The starting design was a nanobody directed at the IrrE N-terminal-like domain-containing protein from Lachnospiraceae. All structures and binding outcomes described here came from computer prediction, and none was measured. Residues are numbered sequentially along each chain, without an antibody numbering scheme.

Target sequence: MAIINNPFDMVEEAFKNLYPNKSYRAYIDTDVKDDKGEPVFGATLFPEDGSEPTVFISADLILLDSVEILAHELAHVAVGVDVGHGKIWEYEFEKIFKEYNRIGIERFGEPQRE

Starting nanobody: QVQLVESGGGLVQPGGSLRLSCAASGFTGRFEVMGWFRQDPGKEREFVAALNNYRRKTAYADSVKGRFTISRDNAKNTLYLQMNNPKPEDTAVYYCARTYYPFAEYDPEDFSYWGQGTQVTVSS

Structure prediction before any mutation:
Amino acid sequence: MAIINNPFDMVEEAFKNLYPNKSYRAYIDTDVKDDKGEPVFGATLFPEDGSEPTVFISADLILLDSVEILAHELAHVAVGVDVGHGKIWEYEFEKIFKEYNRIGIERFGEPQRE
Amino acid sequence: QVQLVESGGGLVQPGGSLRLSCAASGFTGRFEVMGWFRQDPGKEREFVAALNNYRRKTAYADSVKGRFTISRDNAKNTLYLQMNNPKPEDTAVYYCARTYYPFAEYDPEDFSYWGQGTQVTVSS
Repeated sequence: MAIINNPFDMVEEAFKNLYPNKSYRAYIDTDVKDDKGEPVFGATLFPEDGSEPTVFISADLILLDSVEILAHELAHVAVGVDVGHGKIWEYEFEKIFKEYNRIGIERFGEPQRE
Repeated sequence: QVQLVESGGGLVQPGGSLRLSCAASGFTGRFEVMGWFRQDPGKEREFVAALNNYRRKTAYADSVKGRFTISRDNAKNTLYLQMNNPKPEDTAVYYCARTYYPFAEYDPEDFSYWGQGTQVTVSS
């Protein structure tokens, strides 16, 4: 059974539109931590063998924030393990988030101001 | 359409205080790094302070620790720099900067969005 108007699906659709040949798995998890064991809102794991990355999103986020954090993690998938420069990562993040908003406008019309 | 607009600069006496503001508009994401940098004529921009909203951390240059405080008013989408006990060495143009890159640190190259700057002059 699908969740109607699921915004996670729209972020994932935005990513697929922009990067049709990149794959990932995504999970919501109650215990998302970085490589130092500190809590984080999201994480992207690139296996050493080069297989598809895994994205984790914290269960502690409200839904709107979870969508933005998913877009952050998908930007890591888009640029891969060696970003080289933070502006490259940011460019891909902004593309994903812009495409997400475009899909939302296409399906539900422009949002009300305020 | 995105903007960062600094205000609150001016002349301040040593030992006084001054608060800089940076109003942000046109940004849609909420998980970002915002910072203050400063620049003397003919020199590179120097890190002052940063607030990483993604990692919930603050950082300060050693030269300003204990004197300057960075803070944010989320309702107004405004970043502040409280400058207590300023010294003549703090005289510079102060710039607000912002990026969505969650690993941005103290390097100006990590920040994509910049204000126009506000002059702070600490009298001798």

The nanobody sat on a largely helical surface rich in acidic and aromatic residues. In CDR1, R30 formed a salt bridge with target D65 and a backbone hydrogen bond to E68. F31 lay against target F41, D65, E68 and I69, with backbone hydrogen bonds to E68 and H72. In CDR2, Y54 rested on target I69 and H72 and hydrogen-bonded to E73 and the G42 backbone, while binder R56 leaned on target F41.

In CDR3, Y100 lay across target E90, F93 and E94 and made a backbone hydrogen bond to E90. Y101 met target G86 and W89, P102 also met W89, and F103 reached target H76. Binder T99 and S112 hydrogen-bonded to target E90, and binder Y113 to target E94.

Each step below made one or more replacements in the parent, meaning the best design up to that point, and was judged against it.

## Step 1: G29Y

The CDR1 replacement G29Y gave a poorer predicted binder. The glycine had only grazed target E68, and with tyrosine the complex could not be modelled reliably. A large ring may have been hard to fit with the loop sitting as it did, but no contacts were available to confirm this. The starting design remained the parent.

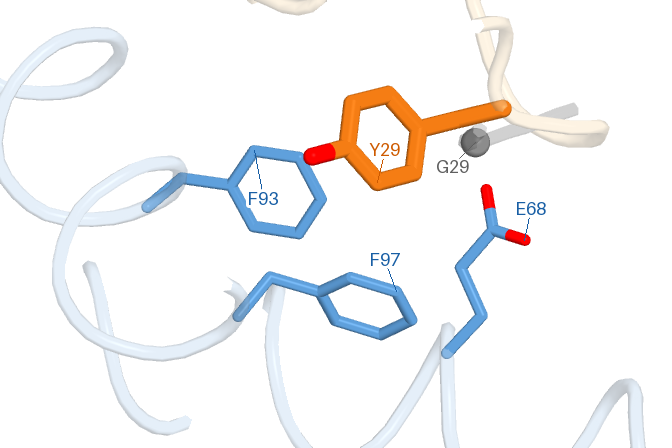
G29Y near target E68, F93 and F97, with the old side chain in gray, the new one in orange and target residues in blue. Each close-up shows one of several predicted models, with close polar atoms joined by dashes; a bond that most other predictions lack is treated as absent in the text.

## Step 2: Y100F, Y101A and Y113R

The CDR3 replacements Y100F, Y101A and Y113R were together predicted to stabilize the complex greatly. F100 kept contact with target E90 and F93, gave up E94 and the backbone hydrogen bond, and gained W89, placing it against aromatic partners. The small A101 sat against target H85, where the tyrosine had met G86 and W89. R113 exchanged the hydrogen bond to target E94 for a salt bridge with E90, although it also lay against the like-charged K87.

The whole nanobody shifted. Binder F27 came onto target F93, E94 and F97, while binder F31 lost its hydrogen bond to target H72 and binder Y54 lost its links to target G42 and I69. The new aromatic packing and charge pairing plausibly outweighed those losses, but this step could not divide the credit. All three replacements were carried forward in the new parent.

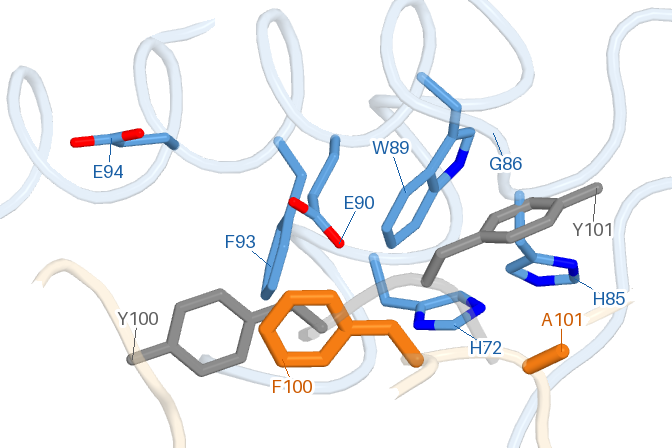
Y100F and Y101A with target H85, G86, W89, E90, F93 and E94.

## Step 3: F100G and R113N

Combining F100G with R113N in CDR3 had a strongly negative predicted effect. No dependable binding arrangement emerged. Glycine removed the ring that had rested on target W89, E90 and F93, and neutral asparagine could not reproduce the salt bridge to target E90. Either loss might have been enough, and neither replacement was kept.

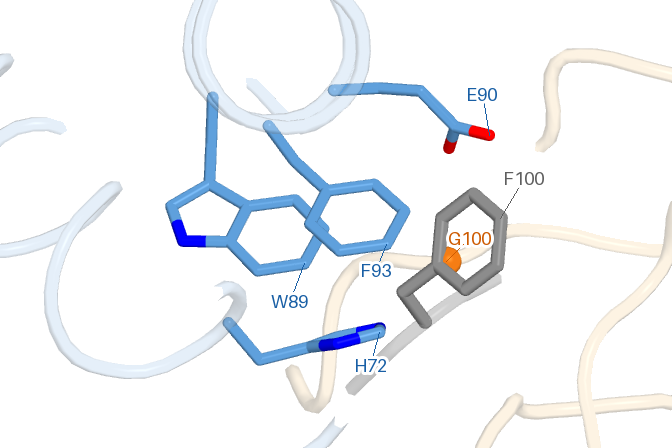
F100G beside target H72, W89, E90 and F93.

## Step 4: F100Y

F100Y, which restored the original CDR3 tyrosine, was disfavored by the calculation. Both rings lay against target W89, E90 and F93, so the contacts did not explain the difference. One possibility is that the hydroxyl was costly to bury beside the target's aromatic residues. Because it was made alone, this replacement showed that phenylalanine was preferred in this parent, and F100 stayed.

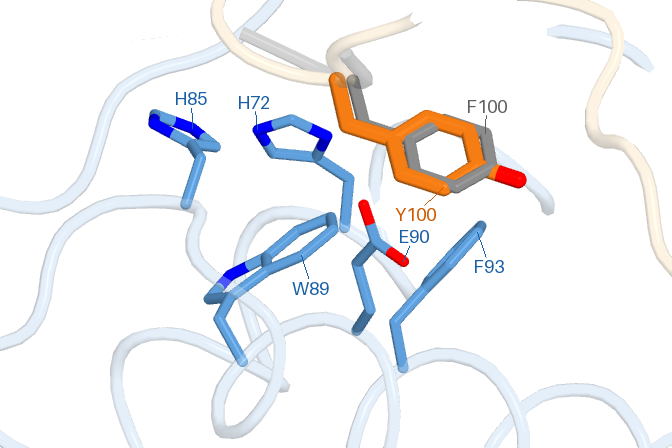
F100Y among target H85, W89, E90 and F93.

## Step 5: R30S, A101Y and F103D

R30S in CDR1, with A101Y and F103D in CDR3, produced a much poorer predicted binder. Its placement on the target was uncertain. In the parent, R30 had formed salt bridges with target D65 and E68, lain against L64 and hydrogen-bonded to its backbone. Serine has neither the charge nor the reach for that role.

Tyrosine at 101 had fitted the starting pose, but may not have suited the shifted one, in which alanine touched target H85. Binder F103 had no consistent contact to lose. No single cause could be assigned, and the parent was retained.

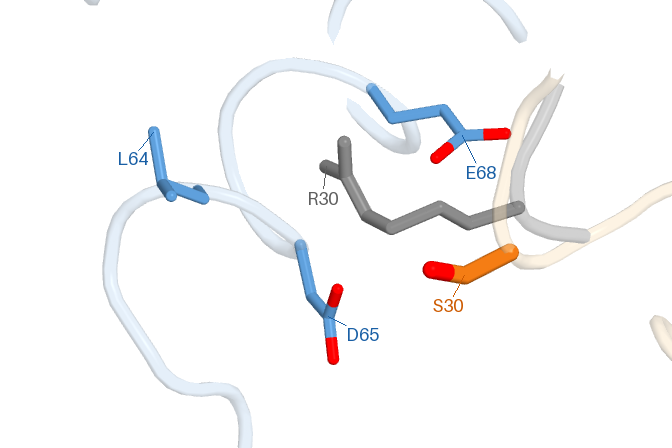
R30S next to target L64, D65 and E68.

## Step 6: Y54I and F100K

The calculation strongly disfavored Y54I in CDR2 paired with F100K in CDR3. The variant had no trustworthy pose. Y54 had only brushed target F41, I69 and H72, whereas F100 had been seated on target W89, E90 and F93. Lysine could in principle pair with E90, but it lacks a flat surface for the aromatic residues. That made F100K the likelier cause, though it was not isolated. Both were dropped.

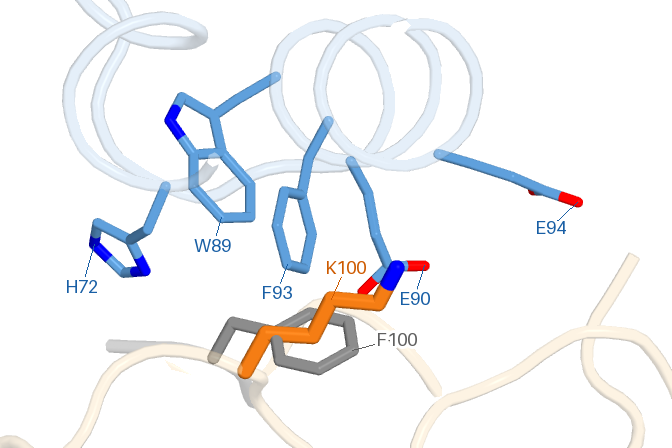
F100K, overlaid on the parent's pose, with target W89, E90, F93 and E94.

## Step 7: F27G, F31L and P102L

F27G and F31L in CDR1, together with P102L in CDR3, were predicted to destabilize the complex severely. The model did not settle on a reliable interface. Glycine stripped away the ring that had covered target F93, E94 and F97. Leucine at 31 remained hydrophobic, a milder change for the site at target F41 and I69. P102 had scarcely reached target H85, but replacing a proline can loosen a loop. These effects could not be separated, and the parent stood.

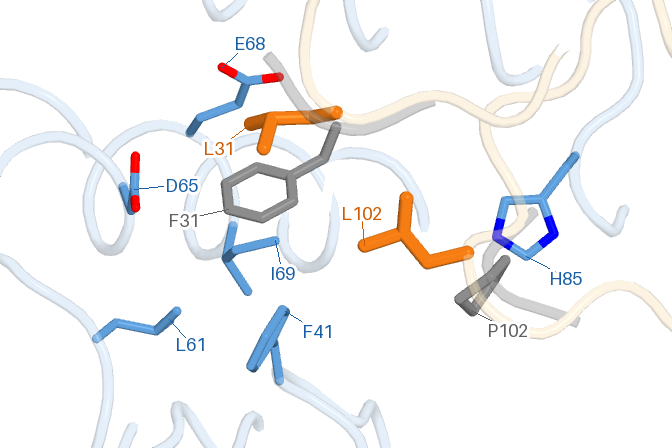
F31L and P102L, overlaid on the parent's pose, with target F41, D65, E68, I69 and H85.

## Step 8: F27V and F31N

With F27V and F31N in CDR1, the predicted effect was heavily negative. Again there was no credible pose. Valine was probably too short to span target F93 and F97 as the ring had, and asparagine put a polar amide where phenylalanine had met target F41 and I69. Both changes reduced the loop's nonpolar surface, and neither was adopted.

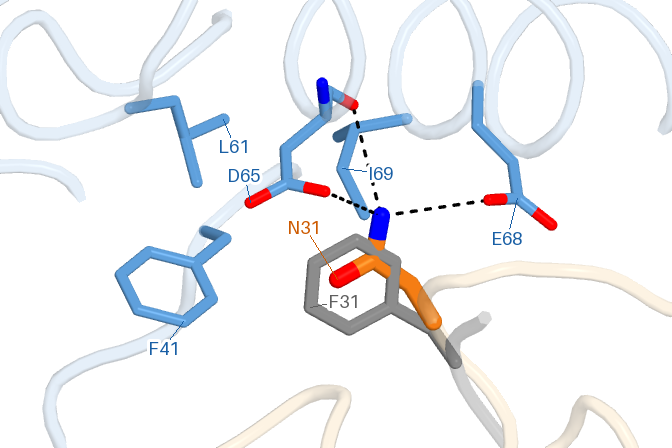
F31N with target F41, L61, D65, E68 and I69.

## Step 9: R98W and A101Q

The CDR3 pair R98W and A101Q made the design a far poorer predicted binder. Its position on the target was unresolved. Binder R98 had formed a salt bridge with target E90, which a bulky, neutral tryptophan could not supply. Glutamine also needed more room than alanine beside target H85. Lost charge pairing, crowding or both may have been responsible, and the parent was unchanged.

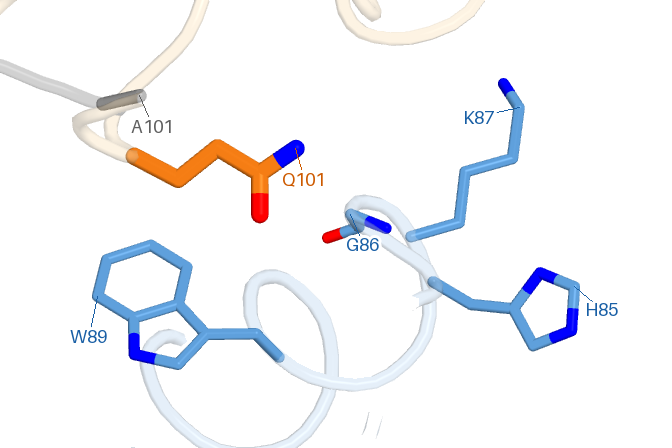
A101Q near target H85, G86, K87 and W89.

## Step 10: Y54K

The predicted effect of Y54K in CDR2 was roughly neutral. The tyrosine's faint contacts with target F41, I69 and H72 gave way to a salt bridge between the lysine and target D65. Binder R55 also came against target F41, and binder S112 against target E90. An exposed salt bridge may gain little, since both charges must shed some water to form it. The parent kept Y54.

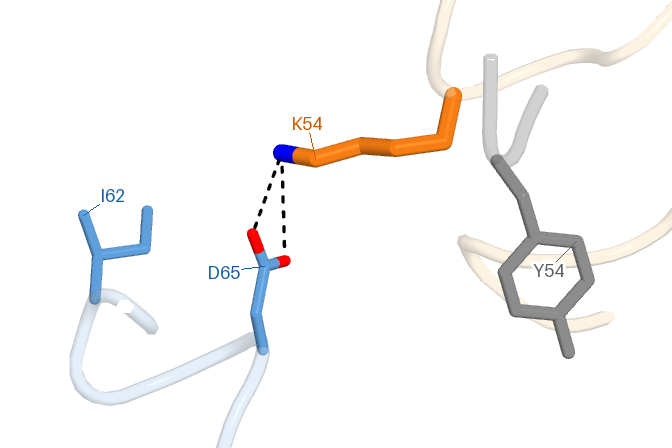
Y54K with target I62 and D65, the parent overlaid on the variant's pose.

## Step 11: F100V, F103H and E105D

F100V, F103H and E105D, all in CDR3, were sharply disfavored by the calculation. No reliable complex was obtained. Neither F103 nor E105 of the binder had held a stable contact, so suspicion fell on valine, which offered target W89 and F93 much less surface than phenylalanine. This agreed with the glycine and lysine variants at 100, although each of those also carried another change. The set was discarded.

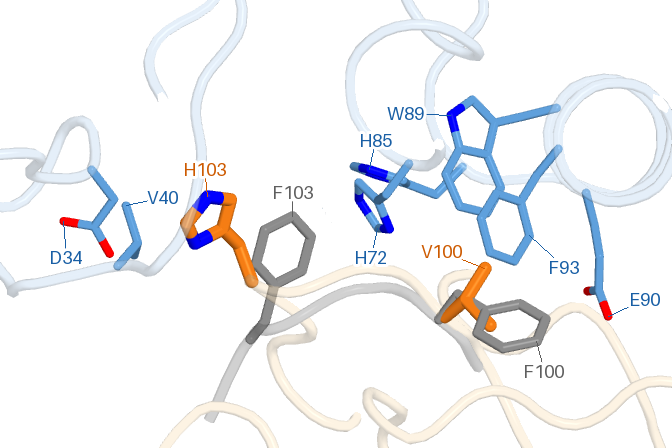
F100V and F103H with target H72, H85, W89, E90 and F93.

## Step 12: F27K

F27K in CDR1 was predicted to destabilize the complex substantially. This replacement alone left the pose undetermined. The phenylalanine had lain on target F93, E94 and F97, and any attraction between lysine and E94 evidently did not compensate for losing the ring. The site appeared to need nonpolar coverage more than a complementary charge, so F27 stayed.

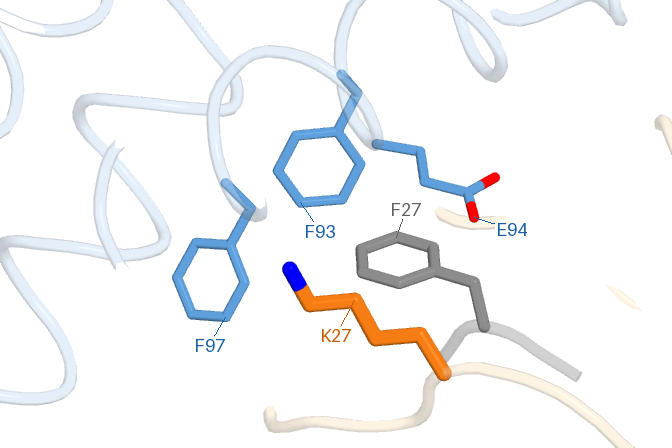
F27K, overlaid on the parent's pose, with target F93, E94 and F97.

## Step 13: F27Y and S112N

Making F27Y in CDR1 and S112N in CDR3 had a large negative predicted effect. The variant could not be placed with confidence. Tyrosine preserved the ring facing target F93 and F97 but added a polar hydroxyl. S112 had sat against target G86 while hydrogen-bonding to E90, a spot that may have been too tight for asparagine. Both changes looked conservative, but at least one was poorly tolerated, and neither was kept.

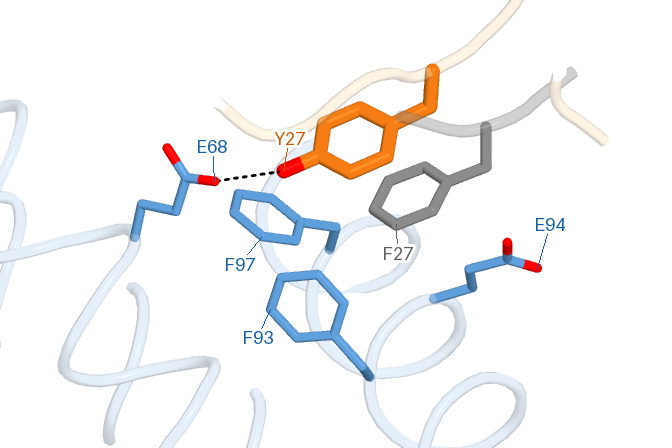
F27Y beside target E68, F93, E94 and F97.

## Step 14: F31L

On its own, F31L in CDR1 gave a better predicted binder. Leucine retained the packing on target F41, D65 and I69 and the backbone hydrogen bond to E68, while no longer packing against E68. Binder Y54 regained its contact with target I69. The smaller hydrophobic side chain may have let CDR1 and CDR2 settle more closely. The result also suggested that the loss in step 7 came from the accompanying replacements. This variant became the parent.

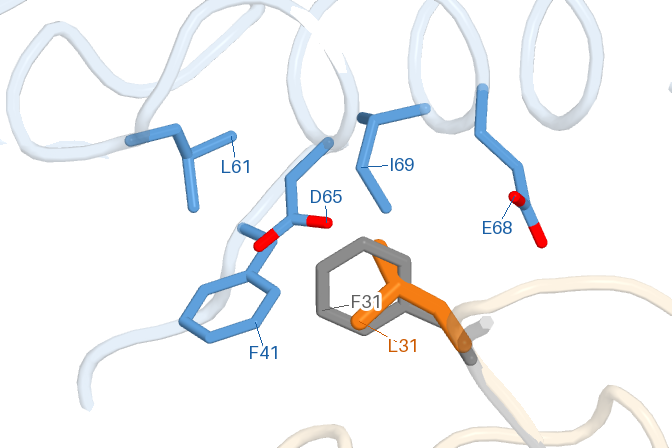
F31L among target F41, L61, D65, E68 and I69.

## Step 15: A101M

The calculation strongly disfavored A101M in CDR3. Alanine had fitted against target H85, whereas the methionine variant had no dependable pose. Together with the tyrosine and glutamine variants of steps 5 and 9, this suggested that the shifted pose left little room at 101, even for a flexible nonpolar chain. The parent kept alanine.

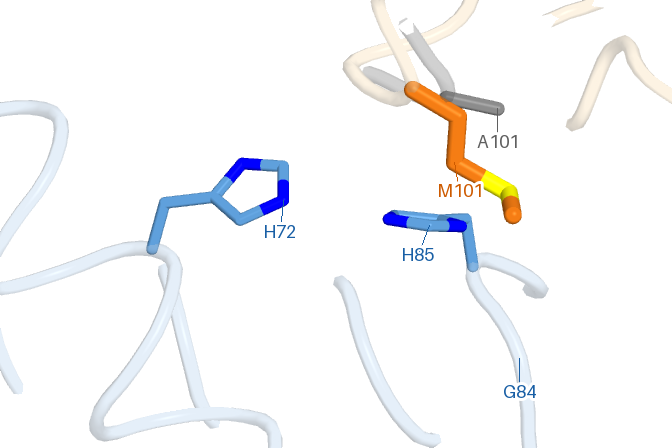
A101M, overlaid on the parent's pose, with target H72, G84 and H85.

## Step 16: G29Y and F103D

G29Y in CDR1 and F103D in CDR3 were jointly predicted to stabilize the complex. Where glycine had hardly touched target E68, Y29 packed against E68, F93 and F97. Binder F27 moved off target F93 and E94 and onto K98 and N101, keeping F97. Binder R98 gained a salt bridge with target E94, and binder R113 was no longer close to the positive charge of target K87. D103 made no lasting contact, and the phenylalanine before it had only skimmed target H85.

The wider aromatic coverage was a plausible source of the gain, but F103D could have contributed indirectly. G29Y had been disfavored in step 1, so its value seemed to depend on the shifted pose or the other replacements. Both changes were carried forward.

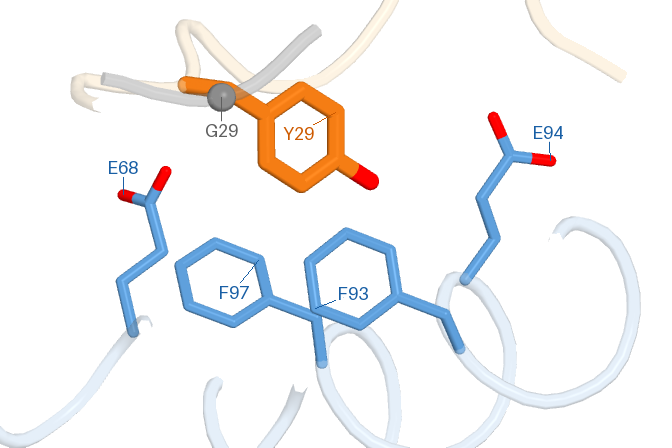
G29Y with target E68, F93, E94 and F97.

## The resulting design

The best design overall came from step 16 and carried G29Y, F31L, Y100F, Y101A, F103D and Y113R. It was a far better predicted binder than the starting nanobody, and its interface was modelled with confidence.

Final nanobody: QVQLVESGGGLVQPGGSLRLSCAASGFTYRLEVMGWFRQDPGKEREFVAALNNYRRKTAYADSVKGRFTISRDNAKNTLYLQMNNPKPEDTAVYYCARTFAPDAEYDPEDFSRWGQGTQVTVSS

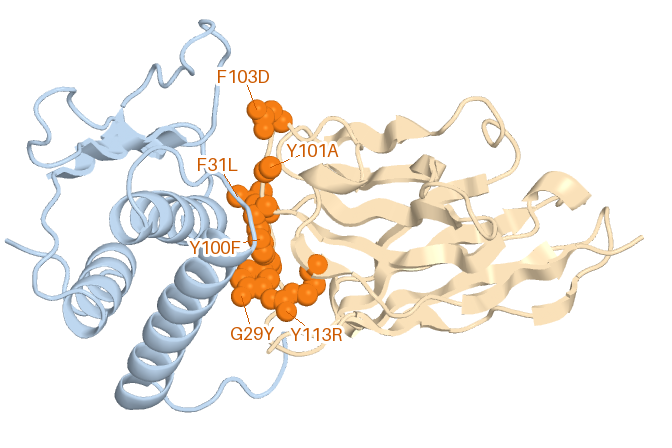
The whole final complex, with the target in pale blue, the binder in pale orange and the side chains that differ from the start as orange spheres.

## What the predictions favored

The predictions favored aromatic cover for the target's W89, F93 and F97, supplied by phenylalanines at binder positions 27 and 100 and, in the final setting, tyrosine at 29. At target F41 and I69, they preferred leucine to phenylalanine at binder position 31, with binder Y54 alongside.

The target's acidic residues were matched by arginines: binder R30 at D65, and binder R98 and R113 at E90 and E94. Small side chains suited the target's H85–G86 loop, namely binder A101 and S112, the latter also hydrogen-bonding to target E90.

The changes to avoid were lysine at binder position 27, tyrosine at 100 and, in the shifted pose, larger residues at 101. Variants that removed an interface arginine or put small residues at 27 or 100 also fared badly, though always in combination with other changes. An extra salt bridge from position 54 brought no clear predicted gain.